Tuning a nanobody against a DUF4258 protein

The target was a DUF4258 domain-containing protein from Actinomycetes.

Target sequence: MRIHLGLVTATPSVERKLRSKHRGLTLADVRAAIQWPAVCASAWDDHPEYGRRLMAIGNDGRGEIVCYLTPIPYWDEDADTWALRTAWRL

Starting nanobody (both chains are numbered sequentially): QVQLVETGGGLVQAGGSLRLSCATSGFISDNYYAGWYRQAPGKERELVASIFSGGSTFYADSVKGRFTISRDNAKNTISLEMNSLKPDDTAVYYCNILNIRNEGENNWGQGTQVTVSS

A model of the two together, with the target as the first chain:
């Protein structure tokens, strides 16, 4: 089943972590890779430490970005809005 | 410093099988993302298969039902079993491992050539 990522959001804390600890990655980079109308690969994953999260892999034109997200609200797997938890540029 | 070594590439006839392996030195964490990517001449690199930290897998539509990604943490290896190979599968195949701790350690192998003849 393909998940629709209509709006990807992030808290200021997550944005600071990406910038300072993840090689300057920004929310804009992540949105370019995975937020509609971008096409990305995704699957639900039961992370051993963080629990159930959506993993998404997209490309922002400069390379692949791997993301973990949770829906907003957390229990709604059909949500249009998703909270970015973390991401890495490959 | 983690190094990745791909093995198992080669020349194979259409319909045949290959098993690619990706070995890493010192990789003992079970908290990682791993993926196989491929790049054919004149084409962009594409995702072939992924295995996530919780064990879930993803496959590109072009390889579903033919390829299987797996991991063996006791041997520190990630494998790609490729069956029913087609000439369109010809590419250099790259292994990628991302340690998903806070800062993430990202590693790519140097690639192994897979050539499928008709």
């Amino acid at each position: 089943m393909r998940i629709h990522l209509g709006l990807v959001t992030a808290t200021p804390s997550v944005e600071r972590k990406l910038r300072s600890k993840h090689r300057g990655l920004t929310l804009a980079d992540v949105r370019a890779a995975i937020q509609w109308p971008a096409v990305c690969a995704s699957a639900w994953d039961d992370h051993p430490e963080y629990g159930r999260r959506l993993m998404a892999i997209g490309n922002d034109g400069r390379g692949e970005i791997v993301c973990y997200l949770t829906p907003i609200p957390y229990w709604d797997e059909d949500a249009d809005t998703w909270a970015l938890r973390t991401a890495w540029r490959l | 410093q983690v190094q990745l070594v791909e093995t198992g590439g080669g020349l194979v006839q259409a319909g045949g099988s290959l098993r690619l392996s990706c070995a890493t030195s010192g990789f003992i964490s079970d908290n990682y993302y791993a993926g196989w990517y491929r790049q054919a001449p004149g084409k962009e690199r594409e995702l072939v298969a992924s295995i996530f930290s919780g064990g879930s897998t993803f496959y590109a539509d072009s390889v579903k039902g033919r390829f299987t990604i797996s991991r063996d943490n006791a041997k520190n290896t990630i494998s790609l079993e490729m069956n029913s190979l087609k000439p369109d599968d010809t590419a250099v195949y790259y292994c990628n491992i991302l340690n998903i701790r806070n800062e993430g350690e990202n590693n790519w192998g140097q690639g192994t050539q897979v050539t499928v003849s008709s």

Every structure and change in binding described here was computed rather than measured.

1. The first candidate carried S56N in the binder's CDR2 loop, where Ser56 hydrogen-bonded to the backbone of target Trp44. Predicted binding held steady, so the starting design remained the running best. Asn56 made the same bond, which suggested that either small polar side chain could do the job.

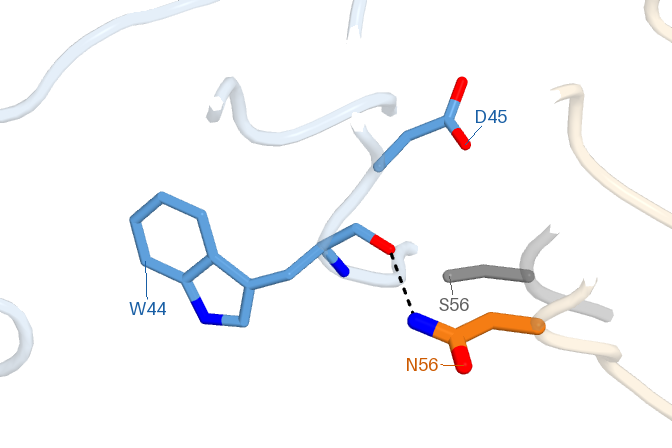
S56N beside target Trp44 and Asp45, with the old side chain in gray, the new one in orange and target residues in blue. In every panel, a dashed line is a polar contact in that particular model; only those that persist from model to model count as bonds in the text.

2. N106T changed a CDR3 asparagine that rested against target Leu90. Compared with the running best, the candidate was predicted to bind better, and it took over. Thr106 touched the same leucine, so the contacts did not explain the gain, although threonine's methyl group may have suited that greasy neighbor.

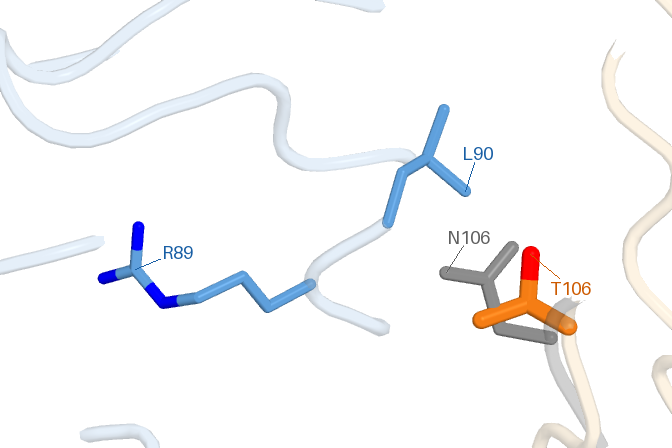
N106T beside target Arg89 and Leu90.

3. N96R replaced another CDR3 asparagine that touched target Leu90. The computed verdict was much weaker binding, and Asn96 stayed. The candidate could not be placed reliably on the target, leaving no new contacts to inspect. A long, charged arginine was plausibly a poor fit beside a hydrophobic leucine.

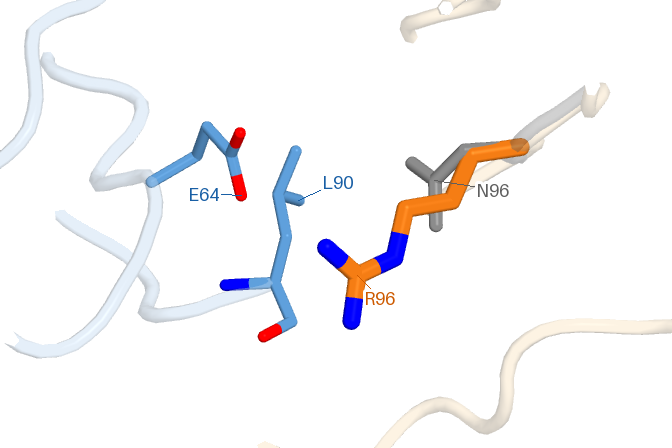
N96R overlaid on the earlier complex, near target Glu64 and Leu90.

4. S56N/F58L altered CDR2, where Ser56 in the running best contacted target Trp44 and Asp45, and Phe58 lay against target Ala41. What followed was a drop in predicted binding, and the pair was set aside. Leu58 reached target Ala41 and Ser42, while Asn56 kept the bond to Trp44. However, both Asn56 and binder Gly55 lost backbone hydrogen bonds to target Asp45. That loss may have mattered, though neither mutation could be blamed individually.

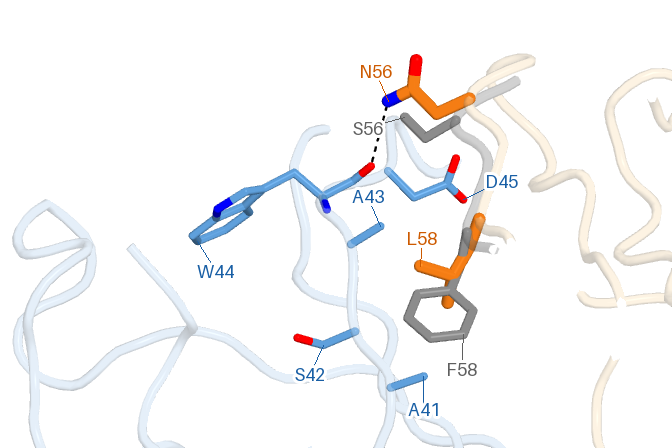
S56N/F58L along the target stretch from Ala41 to Asp45.

5. Next came I100S in CDR3, where Ile100 leaned on target Tyr68 and Trp88. Modelled binding fell sharply, so the isoleucine was kept. No dependable structure of the complex emerged. Serine was probably too small and polar to replace a branched hydrocarbon against those aromatic rings.

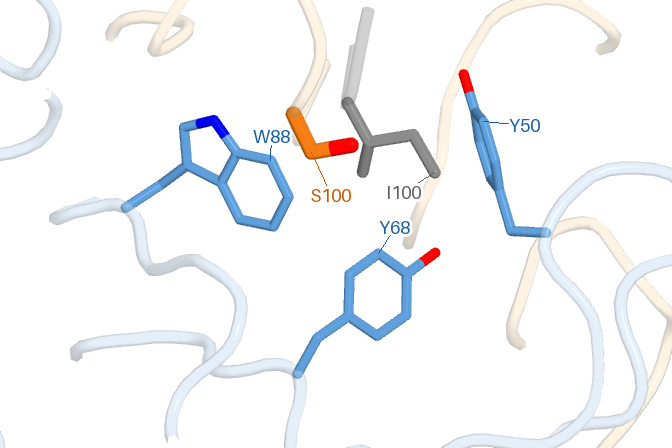
I100S overlaid on the earlier complex, near target Tyr50, Tyr68 and Trp88.

6. Y33I/F58L combined changes in CDR1 and CDR2. Binder Tyr33 had touched target Ile57 and Val66, and Phe58 had touched target Ala41. Against the running best, predicted binding was far better, and both mutations were carried forward. The binder shifted on the target: Leu58 now lay against Ala41, Ser42, Ala43 and Ile57, while Ile33 only grazed Val66 and Trp88. Binder Phe52 left target Ala43 and Asp45 for Tyr68, and binder Ser53 lost its hydrogen bond to Asp45. The binder's Tyr37 and Ser56 reached target Leu90 and Met55, respectively. Removing the bulky rings may have let the nanobody settle more snugly, but this comparison could not divide the credit.

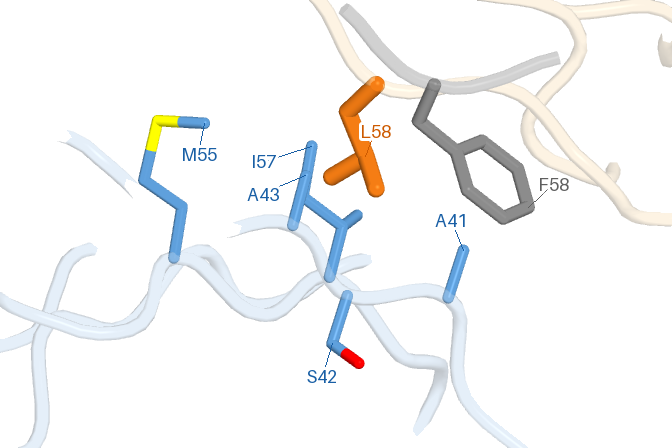
F58L among target Ala41, Ser42, Ala43, Met55 and Ile57.

7. F52Y added a hydroxyl to the CDR2 ring that sat against target Met55, Val66 and Tyr68. The verdict was a large loss of predicted binding, and Phe52 stayed. With no trustworthy placement of the binder, the cause was uncertain. One possibility was that the hydroxyl would be buried in a largely nonpolar patch without a hydrogen-bonding partner.

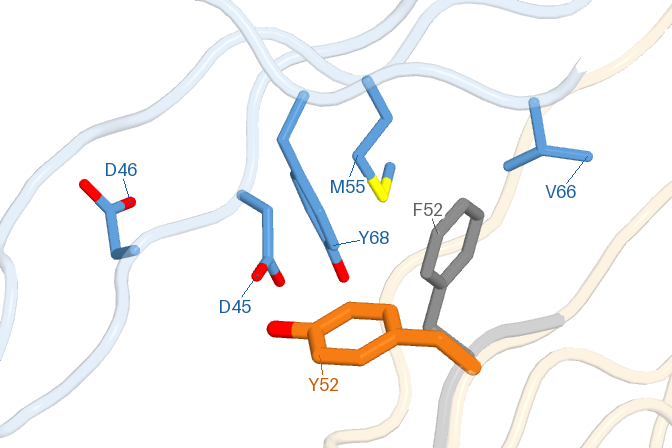
F52Y overlaid on the earlier complex, near target Asp45, Met55, Val66 and Tyr68.

8. F52V put a short, branched side chain in place of the same ring facing target Met55, Val66 and Tyr68. The change severely impaired modelled binding and was dropped. The arrangement of the complex was again unclear. Being hydrophobic did not seem to be enough, as valine probably lacked the reach to cover this patch.

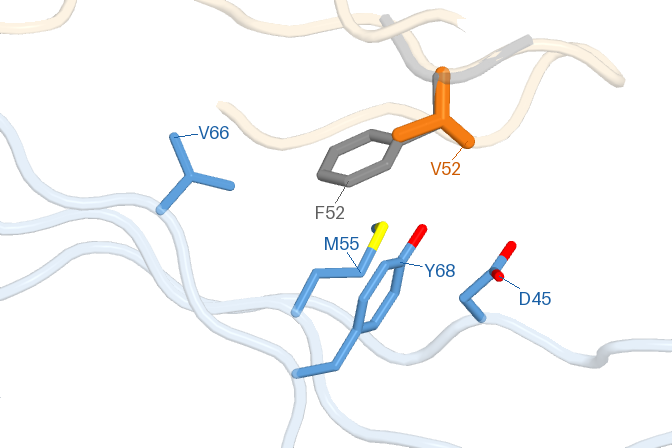
F52V overlaid on the earlier complex, near target Asp45, Met55, Val66 and Tyr68.

9. L58F restored the original phenylalanine where binder Leu58 touched target Ala41, Ser42, Ala43 and Ile57. Predicted binding dropped steeply, and leucine was retained. Phe58 no longer reached Ile57, binder Phe52 lost target Tyr68, and binder Ser56 lost its hold on target Asp45. This reversal isolated position 58: with Ile33 present, leucine mattered greatly, perhaps because the larger ring kept CDR2 from seating well. Leucine had brought no net gain alongside Tyr33 and Asn56 in candidate 4, so its benefit may have depended on its neighbors.

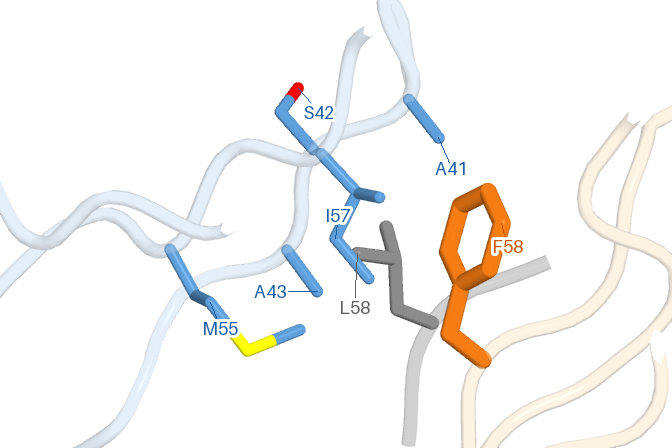
L58F among target Ala41, Ser42, Ala43, Met55 and Ile57.

10. T106N was another reversal, at the CDR3 threonine touching target Leu90. It came out about equivalent to the running best in predicted binding, so Thr106 remained. Asn106 kept the Leu90 contact and hydrogen-bonded to the backbone of target Arg89, while binder Ile33 picked up target Tyr68. These additions may have offset the advantage threonine had shown before the binder shifted.

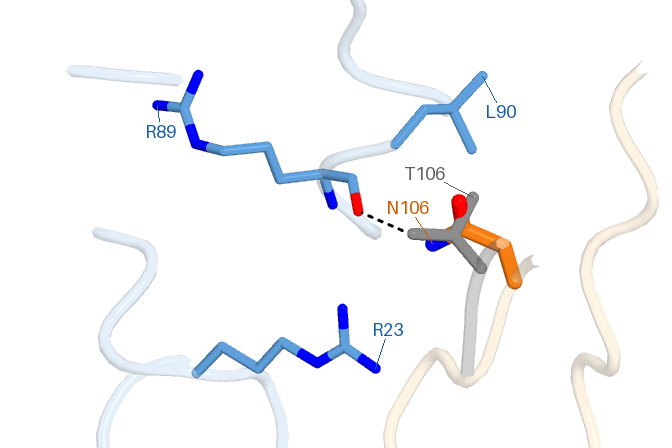
T106N beside target Arg23, Arg89 and Leu90.

11. F52L/L58Y changed binder Phe52, which faced target Met55, Val66 and Tyr68, and binder Leu58, which faced target Ala41 through Ala43 and Ile57. The computed verdict was far poorer binding, and neither mutation was kept. No reliable complex was available to separate their effects. The result was consistent with the earlier costs of shrinking position 52 and of putting a ring at 58.

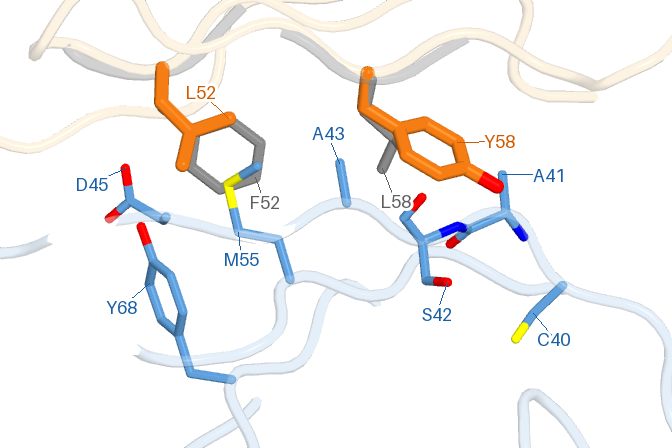
F52L/L58Y overlaid on the earlier complex, near target Ala41, Ser42, Ala43, Met55 and Tyr68.

12. L98F enlarged a CDR3 leucine nestled against target Trp88 and Leu90. A large decline in predicted binding followed, so Leu98 stayed. Where this candidate would sit was left unresolved. Since both side chains are hydrophobic, the likely trouble was shape, with a rigid ring crowding a space that suited leucine.

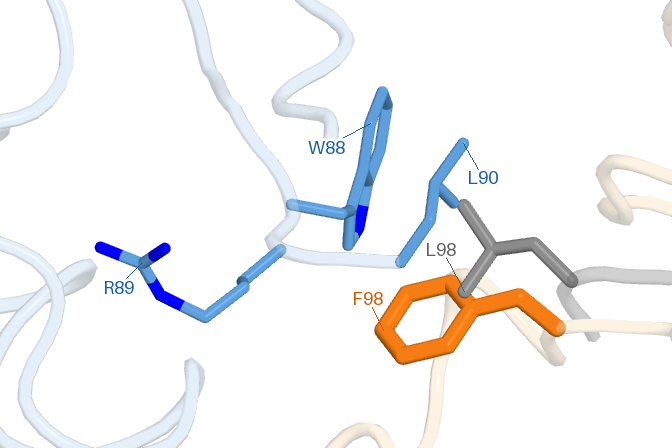
L98F beside target Trp88, Arg89 and Leu90.

13. F52W tried tryptophan in place of the CDR2 phenylalanine on target Met55, Val66 and Tyr68. Modelled binding rose, and this candidate became the running best. Trp52 kept those partners and added target Ile57 and Cys67, while binder Leu58 gained target Ala56. The broader ring system probably covered more of the nonpolar strand surface. That reading also fitted the other variants, since valine and leucine offered less area and tyrosine extended the ring only with a polar tip.

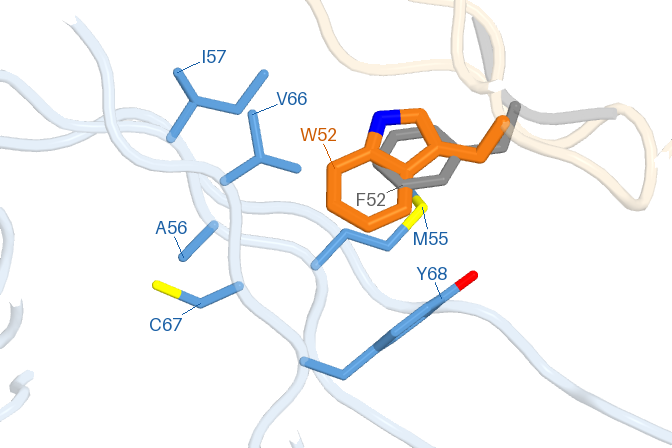
F52W against target Met55, Ala56, Ile57, Val66, Cys67 and Tyr68.

14. T106L put a larger, fully hydrophobic side chain where binder Thr106 met target Leu90. Relative to the running best, predicted binding was worse, and threonine was kept. Leu106 still touched Leu90, but binder Trp52 lost target Ile57 and Cys67, and binder Leu58 lost target Ala56. Extra bulk in CDR3 may have nudged the whole binder and loosened the fit of CDR2.

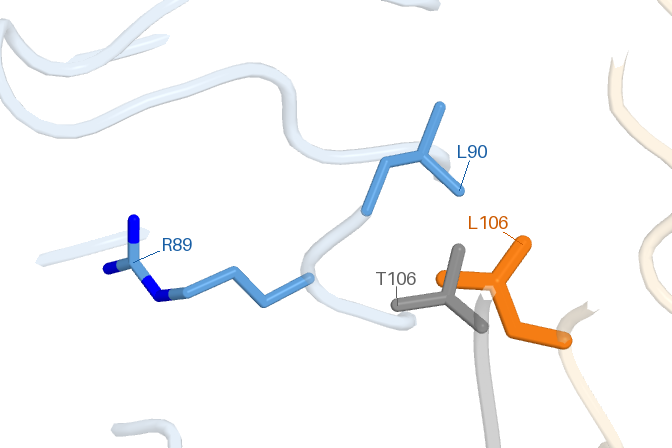
T106L beside target Arg89 and Leu90.

15. G104Q gave a side chain to a CDR3 glycine that only brushed target Arg23, Trp88 and Arg89. The modelled verdict was much worse binding, so Gly104 remained. Gln104 made just glancing contact with target Lys21 and Arg23. Elsewhere, the binder's Leu58, Leu98 and Glu103 lost target Ala56, Val66 and Lys21, respectively. Glycine permits backbone angles that other residues resist, so it may have been shaping the loop for its neighbors.

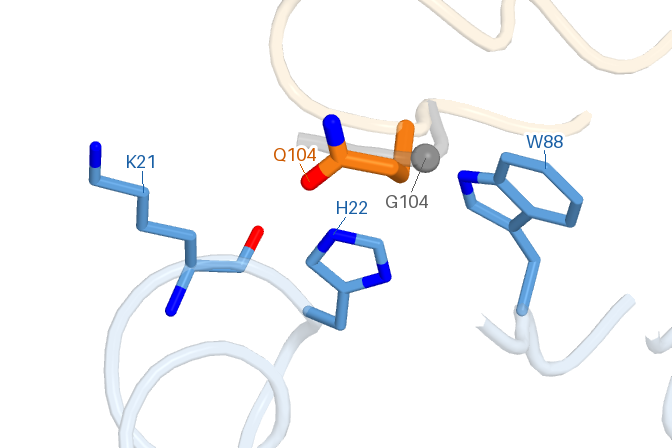
G104Q near target Lys21, His22 and Trp88.

16. I33V/E105R shortened Ile33 in CDR1, which grazed target Val66 and Trp88, and reversed the charge of Glu105 in CDR3, which lightly touched target Arg23. The consequence was a large loss of predicted binding, and the running best stood. The binder shifted, and neither new residue held a consistent contact with the target. Binder Trp52 lost target Cys67, and binder Leu58 lost target Ala56. Repulsion from Arg23 or weaker support from the smaller valine could have contributed, but the mutations were not tested separately.

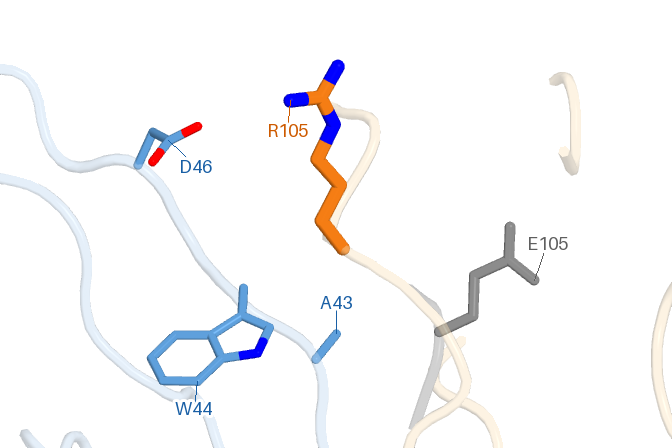
E105R with the old binder overlaid on the new complex, showing target Ala43, Trp44 and Asp46.

The overall best was candidate 13, which carried Y33I/F52W/F58L/N106T. It was predicted to bind far better than the starting nanobody, and its interface was modelled with confidence.

Final sequence: QVQLVETGGGLVQAGGSLRLSCATSGFISDNYIAGWYRQAPGKERELVASIWSGGSTLYADSVKGRFTISRDNAKNTISLEMNSLKPDDTAVYYCNILNIRNEGETNWGQGTQVTVSS

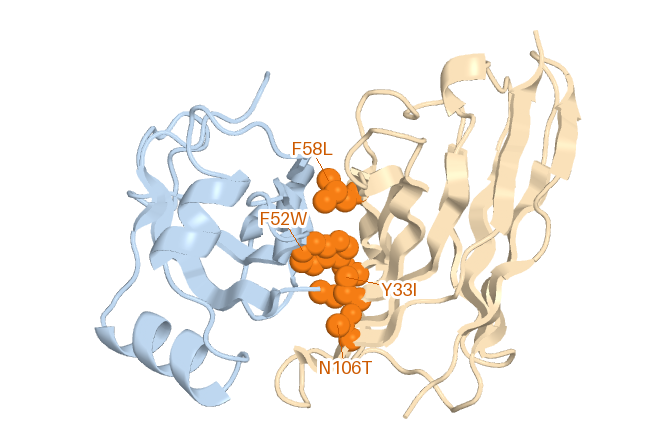
The whole final complex, with the target in pale blue, the binder in pale orange and the side chains of Y33I/F52W/F58L/N106T as orange spheres.

The predictions favored well-fitted hydrophobic side chains across the target's strands. Binder position 52 did best with a broad aromatic, tryptophan, over target Met55, Ile57 and Val66 through Tyr68. With isoleucine at binder position 33, position 58 preferred leucine against target Ala41 through Ala43 and Ile57. Around target Trp88 and Leu90, the predictions favored aliphatic Leu98 and Ile100 in CDR3, together with Asn96, a compact threonine or asparagine at 106, and glycine at 104.

Polar contacts completed the modelled interface. Binder Ser56 hydrogen-bonded to target Asp45, and the framework's Arg45 and Asp61 formed salt bridges with target Glu64 and Arg2, although those bridges were never tested by mutation.

The binder changes that the predictions argued against were a small side chain or tyrosine at 52, a ring at 98 or (with Ile33) at 58, arginine at 96, serine at 100, and added bulk at 104 or 106. Extra size paid off only at position 52, where the target appeared to have more nonpolar surface left to cover.